The target here is a bacterial DNA-binding transcriptional regulator of the MarR family, and the binder is a 79-residue minibinder made of three helices.

Target sequence: MTSTDATEPETHGSAAAERDPVEVVVGAARVFSAVTAESIAQAGDSVTLPQLRVLTLTATRGALSNGEIASALGVHISNASRLCERLVQAGLLARRDSPSDRRQVQLTITERGTQLLETVTDHRRAVFTEVLGLLPASQQAALSDALADFTRAADQVLRAPRAYLP

Starting binder sequence: DDDDDDDDDEDRRYRRIQRRYRELKRELRRRLGPEDSRELALAVSAFFLAIYYYAGDAEEFEEAFDRLERFVRRILRRR

Here is the predicted structure of the unmutated complex.
């Protein structure tokens, strides 16, 4: 317990102290979140945030019922149903009926909905492309390998991803 | 018909909050030096995304954003 009373860390004066892998990952996560929020905000006048959540969900999971959308987003079924109806009227979602005798109406993203979602994801891609371009090519490759490994490890731990952010 | 008007009001709330968020970010960049504005802008973006993810409706989102905005503006008044 000898380190518990260290008043101020030498961490900012030492690069080795700043290389705590957990703190590096926590710091990077803040950057990833900020880039995502900025990309969403730049699209916000042309689309609302709830619309983006539904489009992202349907692009990721495919066809979903109103109940599945409400459950995934943590909103009341009536809110999800009204939102989906507006998205269908706007041509961003399409309703699908199957011929089975008891089936739920399912919602799928349309080509136009995919294009709208891509304006957000393309902006995010452009930002990360610029950031990576500031690194030497060897560091880009090393970072890519490390992040791919990190993602695989995280998938094993999380089991139930919350990847409904665009 | 009345339900349609309520939906339009909710969409207007979301769009207004999104504009307020962008304006807040611009003010941060204008009022603070590069290092200070970067750190605070990252925190504001993270909170905006969290509010976006967890709020159940436009009213709840607006209330959470109002608290965030007041906090940020208090920091800005301290110069």
């Amino acid at each position: 317990m000898t380190s518990t009373d260290a008043t101020e860390p030498e961490t900012h004066g030492s690069a080795a102290a700043e290389r705590d892998p957990v703190e590096v990952v926590v710091g990077a996560a803040r950057v990833f979140s900020a880039v995502t929020a900025e990309s969403i905000a730049q699209a916000g006048d042309s689309v609302t945030l709830p619309q983006l959540r539904v489009l992202t969900l349907t692009a990721t999971r495919g066809a979903l019922s109103n109940g599945e959308i409400a459950s995934a987003l943590g909103v009341h079924i009536s809110n999800a149903s009204r939102l989906c109806e507006r998205l269908v009227q706007a041509g961003l979602l399409a309703r699908r009926d199957s011929p089975s005798d008891r089936r739920q109406v399912q919602l799928t993203i349309t080509e136009r909905g995919t294009q709208l979602l891509e304006t957000v994801t393309d902006h995010r891609r452009a930002v990360f492309t610029e950031v990576l371009g500031l690194l030497p090519a060897s560091q880009q490759a090393a970072l890519s390998d490390a992040l791919a490994d990190f993602t695989r490890a995280a998938d094993q731990v999380l089991r139930a991803p919350r990847a409904y952010l665009p | 018909d009345d339900d349609d008007d309520d939906d339009d009001d909710e969409d207007r709330r979301y769009r207004r909050i999104q504009r307020r968020y962008r304006e807040l970010k611009r003010e941060l960049r204008r009022r603070l030096g590069p290092e200070d504005s970067r750190e605070l802008a990252l925190a504001v973006s993270a909170f905006f995304l969290a509010i976006y993810y967890y709020a159940g409706d436009a009213e709840e989102f607006e209330e959470a954003f109002d608290r965030l905005e007041r906090f940020v503006r208090r920091i800005l008044r301290r110069r």

The starting binder opens with a run of aspartates, and the rest of its first helix is rich in arginine. Helix 2 is mostly small, aliphatic and aromatic residues, and helix 3 mixes charged residues with a few phenylalanines. How it sits is an open question, because the model could not place it on the target with any confidence. Structures and outcomes alike, whether gains, losses or no change, are computed estimates and not measurements. Each round below was compared with the baseline, meaning the best design up to that point.

The first round combined R22A + Y52E. With both made, binding would probably be compromised, so the baseline stayed as it was. R22 is on helix 1 of the binder and Y52 on helix 2. Neither the old nor the new side chains had a reliably modelled position, so the contacts can't explain the drop. All that can be said is that the pair removed one positive charge and swapped an aromatic ring for an acid.

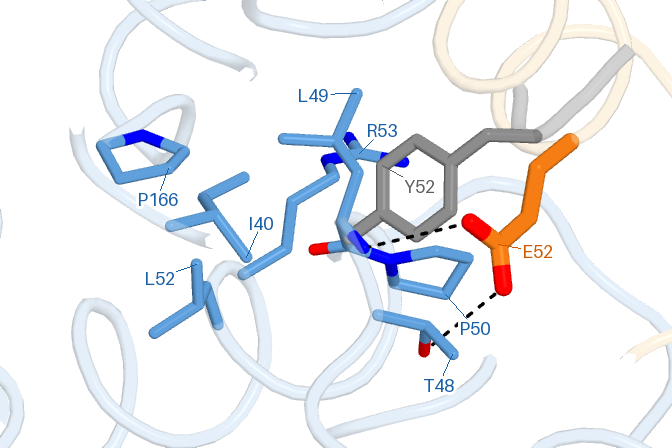
Close-up of Y52E, with the old side chain in gray, the new one in orange and target residues including T48, L49, P50 and R53 in blue. Dashes in these pictures mark polar contacts in a single prediction; the description keeps to bonds found in a majority of the models.

The next round brought together L42F + L49I + Y52F, all on helix 2. The predicted effect on binding was positive, and by a large margin, so all three were carried into the baseline. The binder now had a confident modelled pose. F42 sat against target residues R30, V31 and A34, I49 against S33, A37 and L165, and F52 against L49, P50, R53 and L165. A likely reason is that nonpolar side chains suit this largely nonpolar stretch of the target, but the round can't say which of the three mattered most.

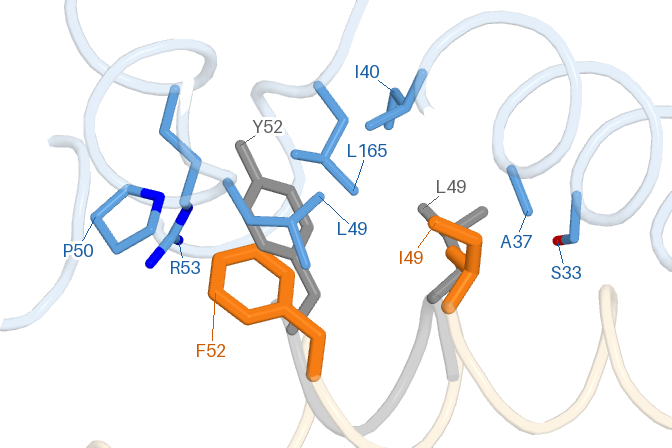
Close-up of Y52F and L49I, with target residues including S33, A37, L49, P50, R53 and L165.

Next came E10R, on helix 1. Under this replacement the interface was predicted to become much weaker, and the baseline was kept. E10 had made only marginal contact with the target's R86, and with arginine there the confident pose was gone. Putting a positive charge near a target arginine probably invites repulsion where the glutamate was at least compatible.

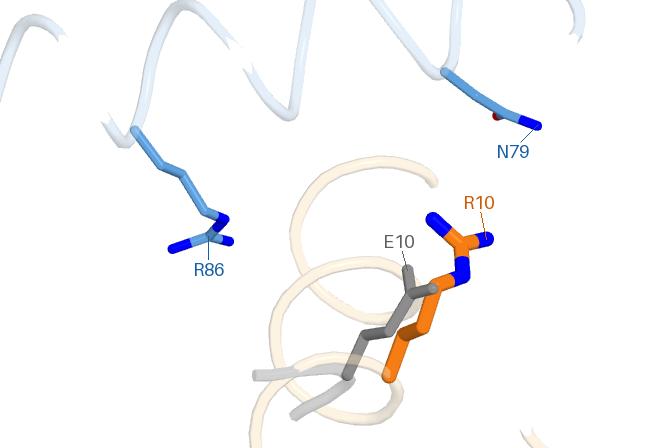
Close-up of E10R, with target residues N79 and R86.

Y21M + F42E followed, one on helix 1 and one on helix 2. If both were made, binding would probably be badly compromised, so neither was kept. Y21 had been resting on the target's A37, and F42 on R30, V31 and A34; no dependable pose remained afterwards. An acid is a poor match for V31 and A34, which may be part of the trouble, but the two replacements can't be separated here.

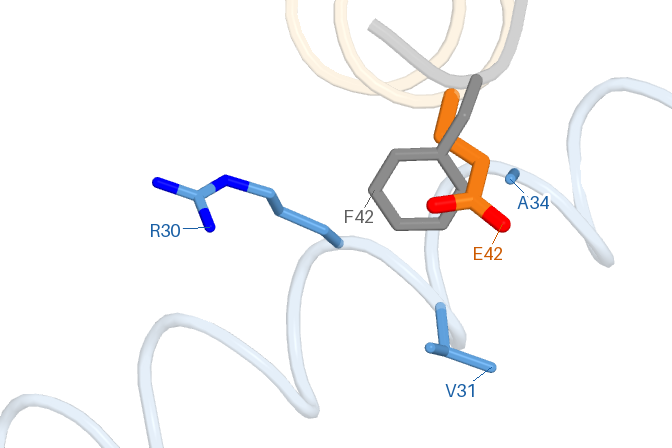
Close-up of F42E, with target residues R30, V31 and A34.

Y54R, near the end of helix 2, was tried alone. Its predicted effect on binding was positive, and R54 joined the baseline. Neither the tyrosine nor the arginine held a lasting contact with the target, so the contacts don't account for the gain.

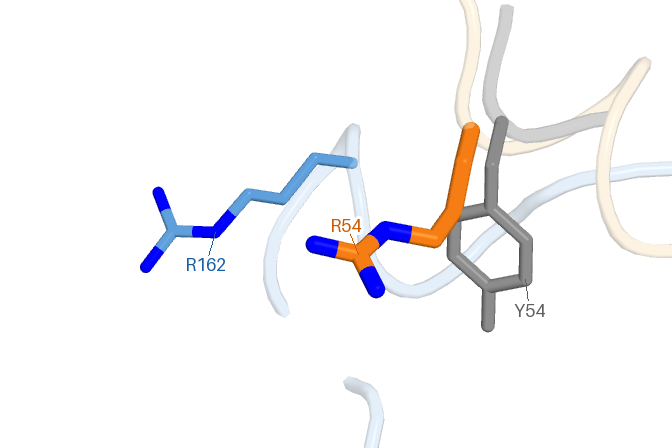
Close-up of Y54R, with target residue R162.

The following round paired R15F + Q18S on helix 1. The interface was predicted to become far weaker, and the baseline was unchanged. Before the change, the R15 side chain hydrogen-bonded to the backbone of the target's D45 and lay against T48, while the Q18 side chain hydrogen-bonded to the backbone of V47 and L49 and touched T48 and L49. With both replaced, the pose was no longer trustworthy. Phenylalanine can't hydrogen-bond through its side chain, and serine is much shorter than glutamine, so lost polar contacts are a plausible cause. Which position did the damage was not resolved.

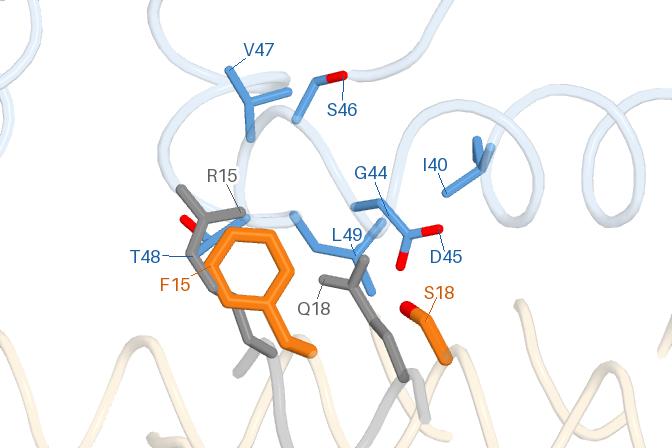
Close-up of R15F and Q18S, with target residues including D45, V47, T48 and L49.

E10R came up again, now on the baseline carrying R54. Binding would probably be severely compromised, just as before, and E10 stayed. This time the glutamate had no lasting target contact to lose, yet the arginine still cost the model its confident pose. That fits an unfavorable positive charge in this region better than the loss of a specific contact.

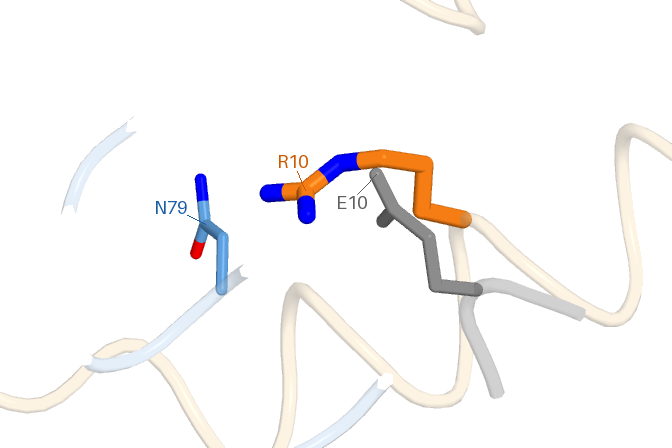
Close-up of E10R, with target residue N79.

R15L went in alone on helix 1. The predicted effect on binding was positive, and L15 was carried forward. The leucine gave up the side-chain hydrogen bond to the backbone of D45 but still lay against D45 and T48 on the target loop. Elsewhere, the binder's D8 formed a salt bridge with the target's R86, D11 reached T48, and I49 reached T36. Nonpolar contact, perhaps helped by those shifts, seems to have made up for the lost hydrogen bond.

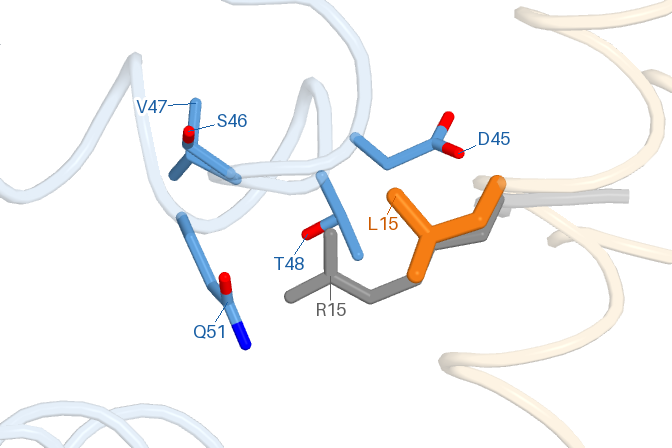
Close-up of R15L, with target residues including D45, V47, T48 and Q51.

Q18F was then tried by itself. Under it the interface was predicted to become much weaker, and Q18 was retained. The glutamine had kept its side-chain hydrogen bonds to the backbone of V47 and L49, along with contact to T48 and L49. Phenylalanine can offer contact but not those hydrogen bonds, and the confident pose disappeared. The lost polar pairing, the added bulk, or both could be responsible.

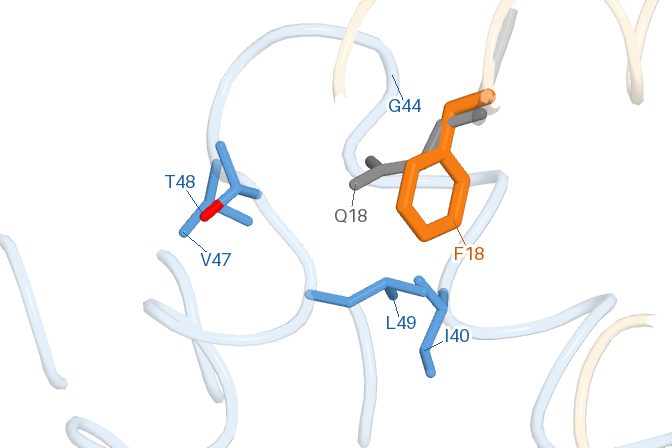
Close-up of Q18F, with the variant laid onto the earlier design's pose and target residues including V47, T48 and L49.

D5Y + F42M + F61L touched all three regions of contact at once: the start of helix 1, helix 2 and helix 3. With all three made, binding would probably be strongly compromised, so none was kept. Position 5 had no lasting target contact before or after. M42 kept V31 but lost A34, and L61 lost the contact F61 had made with the target's L49. Y21 also came off A37, I49 off T36, and R22 lost its side-chain hydrogen bond to the backbone of G44. Losing two aromatic rings may have loosened the fit, though no single replacement can be blamed.

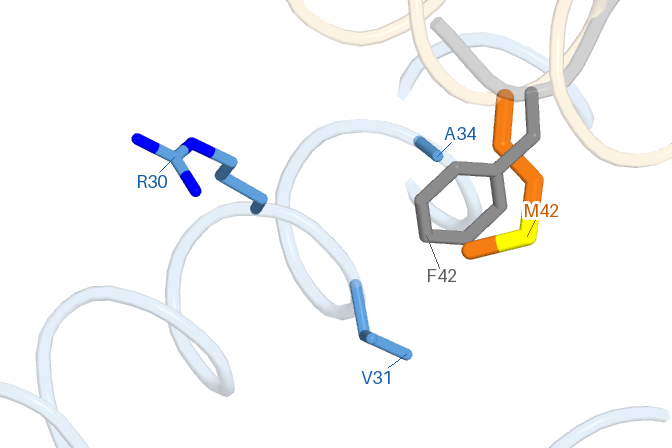
Close-up of F42M, with target residues R30, V31 and A34.

I49V, in the middle of helix 2, was a small change. Its predicted effect on binding was negative, and the isoleucine stayed. I49 had touched S33, T36 and A37 on the target; V49 kept S33 and A37 but not T36. Valine is one carbon shorter, so it probably fills the space a little less well.

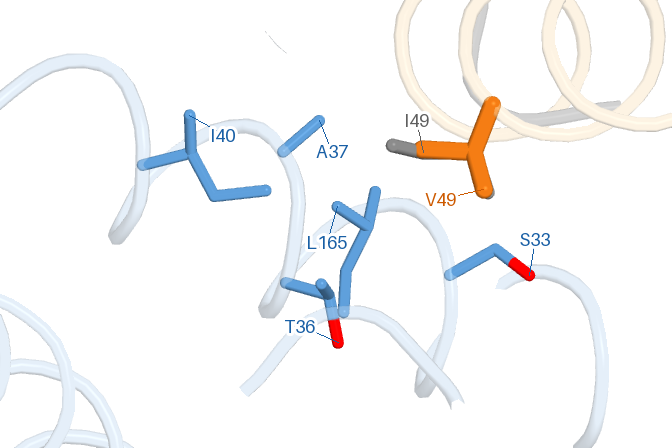
Close-up of I49V, with target residues including S33, T36 and A37.

R22Y + F61Y changed helices 1 and 3 together. The interface was predicted to become far weaker, and both original residues were kept. R22 had rested on A41 and G44, hydrogen-bonded to the backbone of G44, and formed a salt bridge with D45. Y22 kept everything except the salt bridge, which an uncharged side chain can't make. Y61 still lay against the target's L49. The lost charge pairing is the visible difference, but an effect of F61Y can't be excluded.

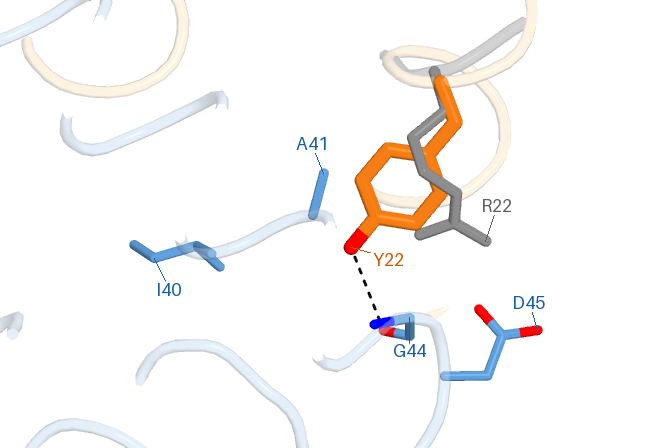
Close-up of R22Y, with target residues A41, G44 and D45.

D6E + Y14F were both on helix 1. If made, they would probably leave binding more or less untouched, and the baseline was not changed. Position 6 had no lasting target contact with either acid. F14 stayed against T48 and P50 just as Y14 had, while A46 lost its contact with R30. Both replacements are conservative, one keeping the charge and the other the aromatic ring, which probably explains the flat result.

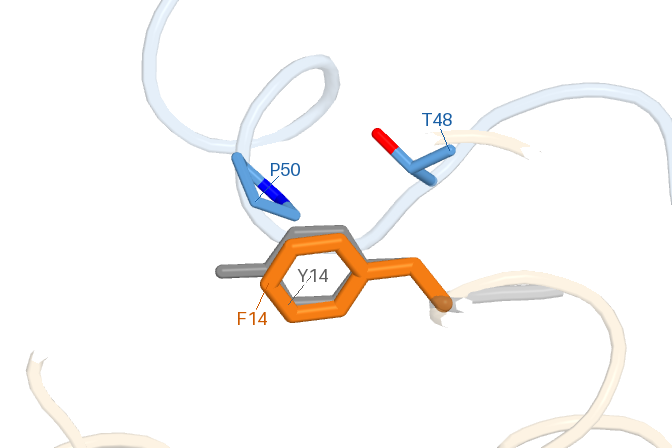
Close-up of Y14F, with target residues T48 and P50.

Y21L tested helix 1 on its own. The predicted effect on binding was negative, and strongly so; the tyrosine remained. Y21 had rested on the target's A37, and the leucine made no lasting contact there. D11 gained contact with R86, but R22 lost its hydrogen bond to the backbone of G44 and I49 came away from T36. The smaller, non-aromatic side chain probably can't cover A37 as the tyrosine did.

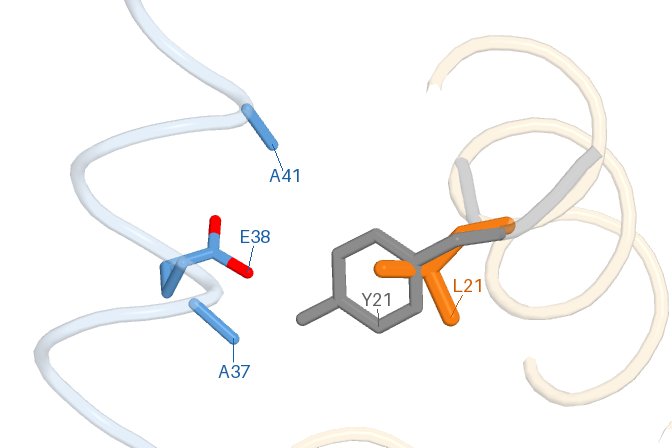
Close-up of Y21L, with target residues A37, E38 and A41.

D8G, near the start of helix 1, removed a charged side chain. The interface was predicted to become neither clearly stronger nor clearly weaker, and D8 stayed. The salt bridge from D8 to the target's R86 was lost, but D11 moved into contact with R86, R19 touched D45, and I49 exchanged T36 for L165. With several acids close together, a neighbor may have partly covered for the missing one.

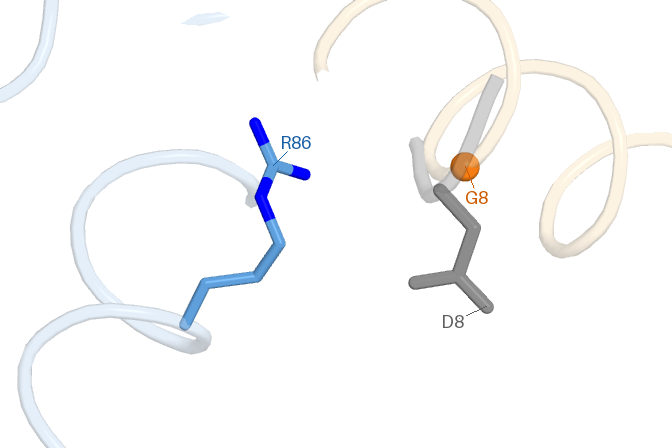
Close-up of D8G, with target residue R86.

F48E put an acid on helix 2. Binding would probably be severely compromised, so the phenylalanine was kept. F48 had rested on the target's L49, and with glutamate there the confident pose was lost. A charged side chain is a poor partner for leucine, which is the simplest explanation.

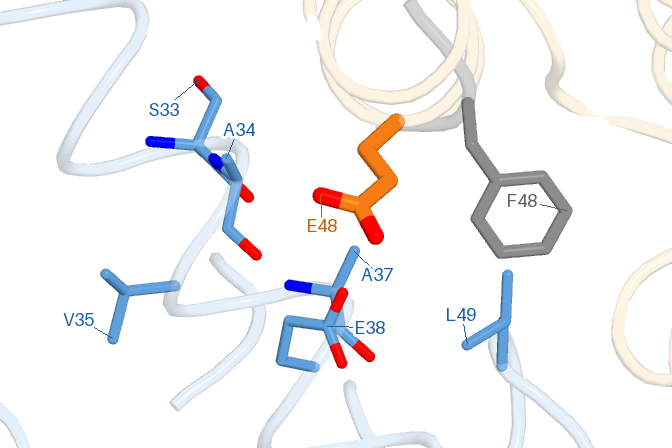
Close-up of F48E, with the variant laid onto the earlier design's pose and target residues including A34, A37 and L49.

F47D + F71A changed helices 2 and 3. The predicted effect on binding was positive, and both entered the baseline. F47 had no lasting target contact, whereas D47 formed a salt bridge with the target's R30. Position 71 had none before or after. D11 picked up R86 as D8 let go of it, and I49 lost T36. The new pairing of opposite charges is a reasonable explanation, although the share due to F71A is unknown.

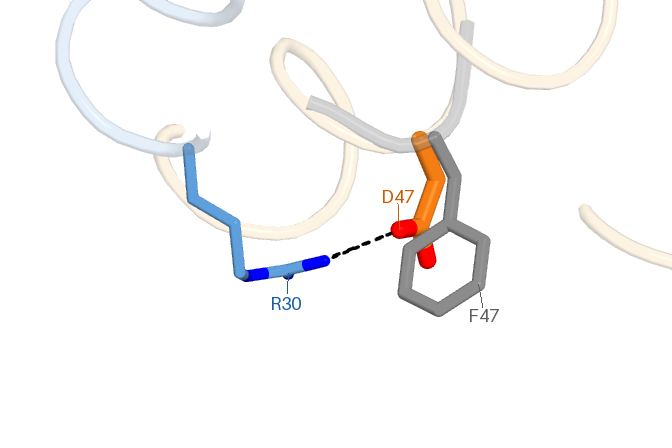
Close-up of F47D, with target residue R30.

E10R + D57G placed arginine at position 10 once more, along with a change in the loop after helix 2. The interface was predicted to become much weaker, and neither was kept. R10 only grazed the target's N79, and position 57 had no lasting contact either way. Meanwhile D11 lost R86, L15 lost D45, and Y21 lost A37. Charge repulsion near the target's arginines again fits, though D57G may have contributed.

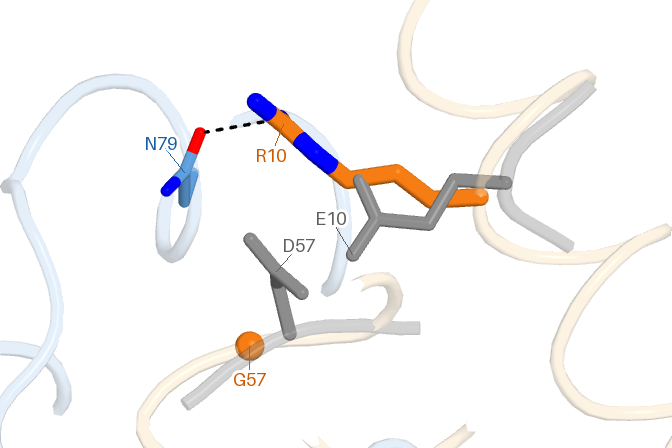
Close-up of E10R, with target residue N79.

The overall best design was therefore the one carrying L42F + L49I + Y52F + Y54R + R15L + F47D + F71A, with a far better predicted result than the starting binder.

Final binder sequence: DDDDDDDDDEDRRYLRIQRRYRELKRELRRRLGPEDSRELAFAVSADFIAIFYRAGDAEEFEEAFDRLERAVRRILRRR

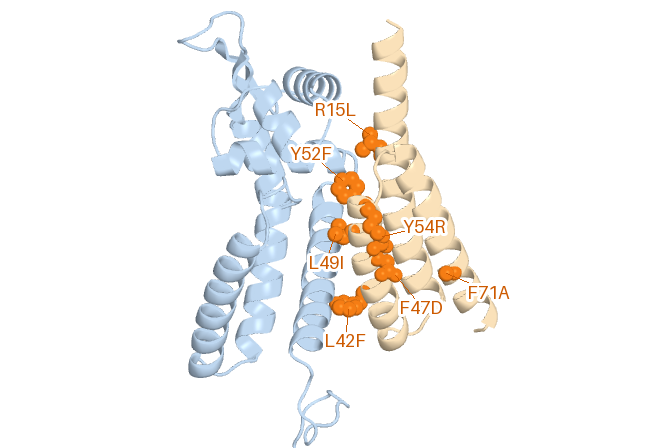
The whole final complex, with the target in pale blue, the binder in pale orange and the side chains that differ from the start as orange spheres.

So what does this target want from a binder? The predictions favor a nonpolar helix 2 facing the target's helices. Position 42 favors phenylalanine against V31 and A34; methionine and glutamate there both appeared in much weaker combinations. Position 49 favors isoleucine over valine. Position 48 wants an aromatic rather than an acid, and phenylalanine at 52 sits well among L49, P50, R53 and L165. Phenylalanine at 61 also touches L49, but its replacements were never tested alone.

On helix 1, Y21 appears hard to replace: leucine alone was much worse. Position 18 wants glutamine, whose side chain hydrogen-bonds to the backbone of V47 and L49. Position 15 accepts leucine against D45 and T48, and position 14 seems to need the ring more than the hydroxyl. R22 pairs with D45, and keeping that positive charge looks sensible, though it was never changed alone.

Charge should complement the target. In the final model, D7 pairs with R82, D11 with R86, D47 with R30, R19 with D45 and K25 with E38. The acid at position 8 looks dispensable by itself. The clearest things to avoid are arginine at position 10, which did badly each time it appeared, and an acid at position 48. The benefit of Y54R remains unexplained by contacts, so it is better treated as an observation about this design than as a general rule.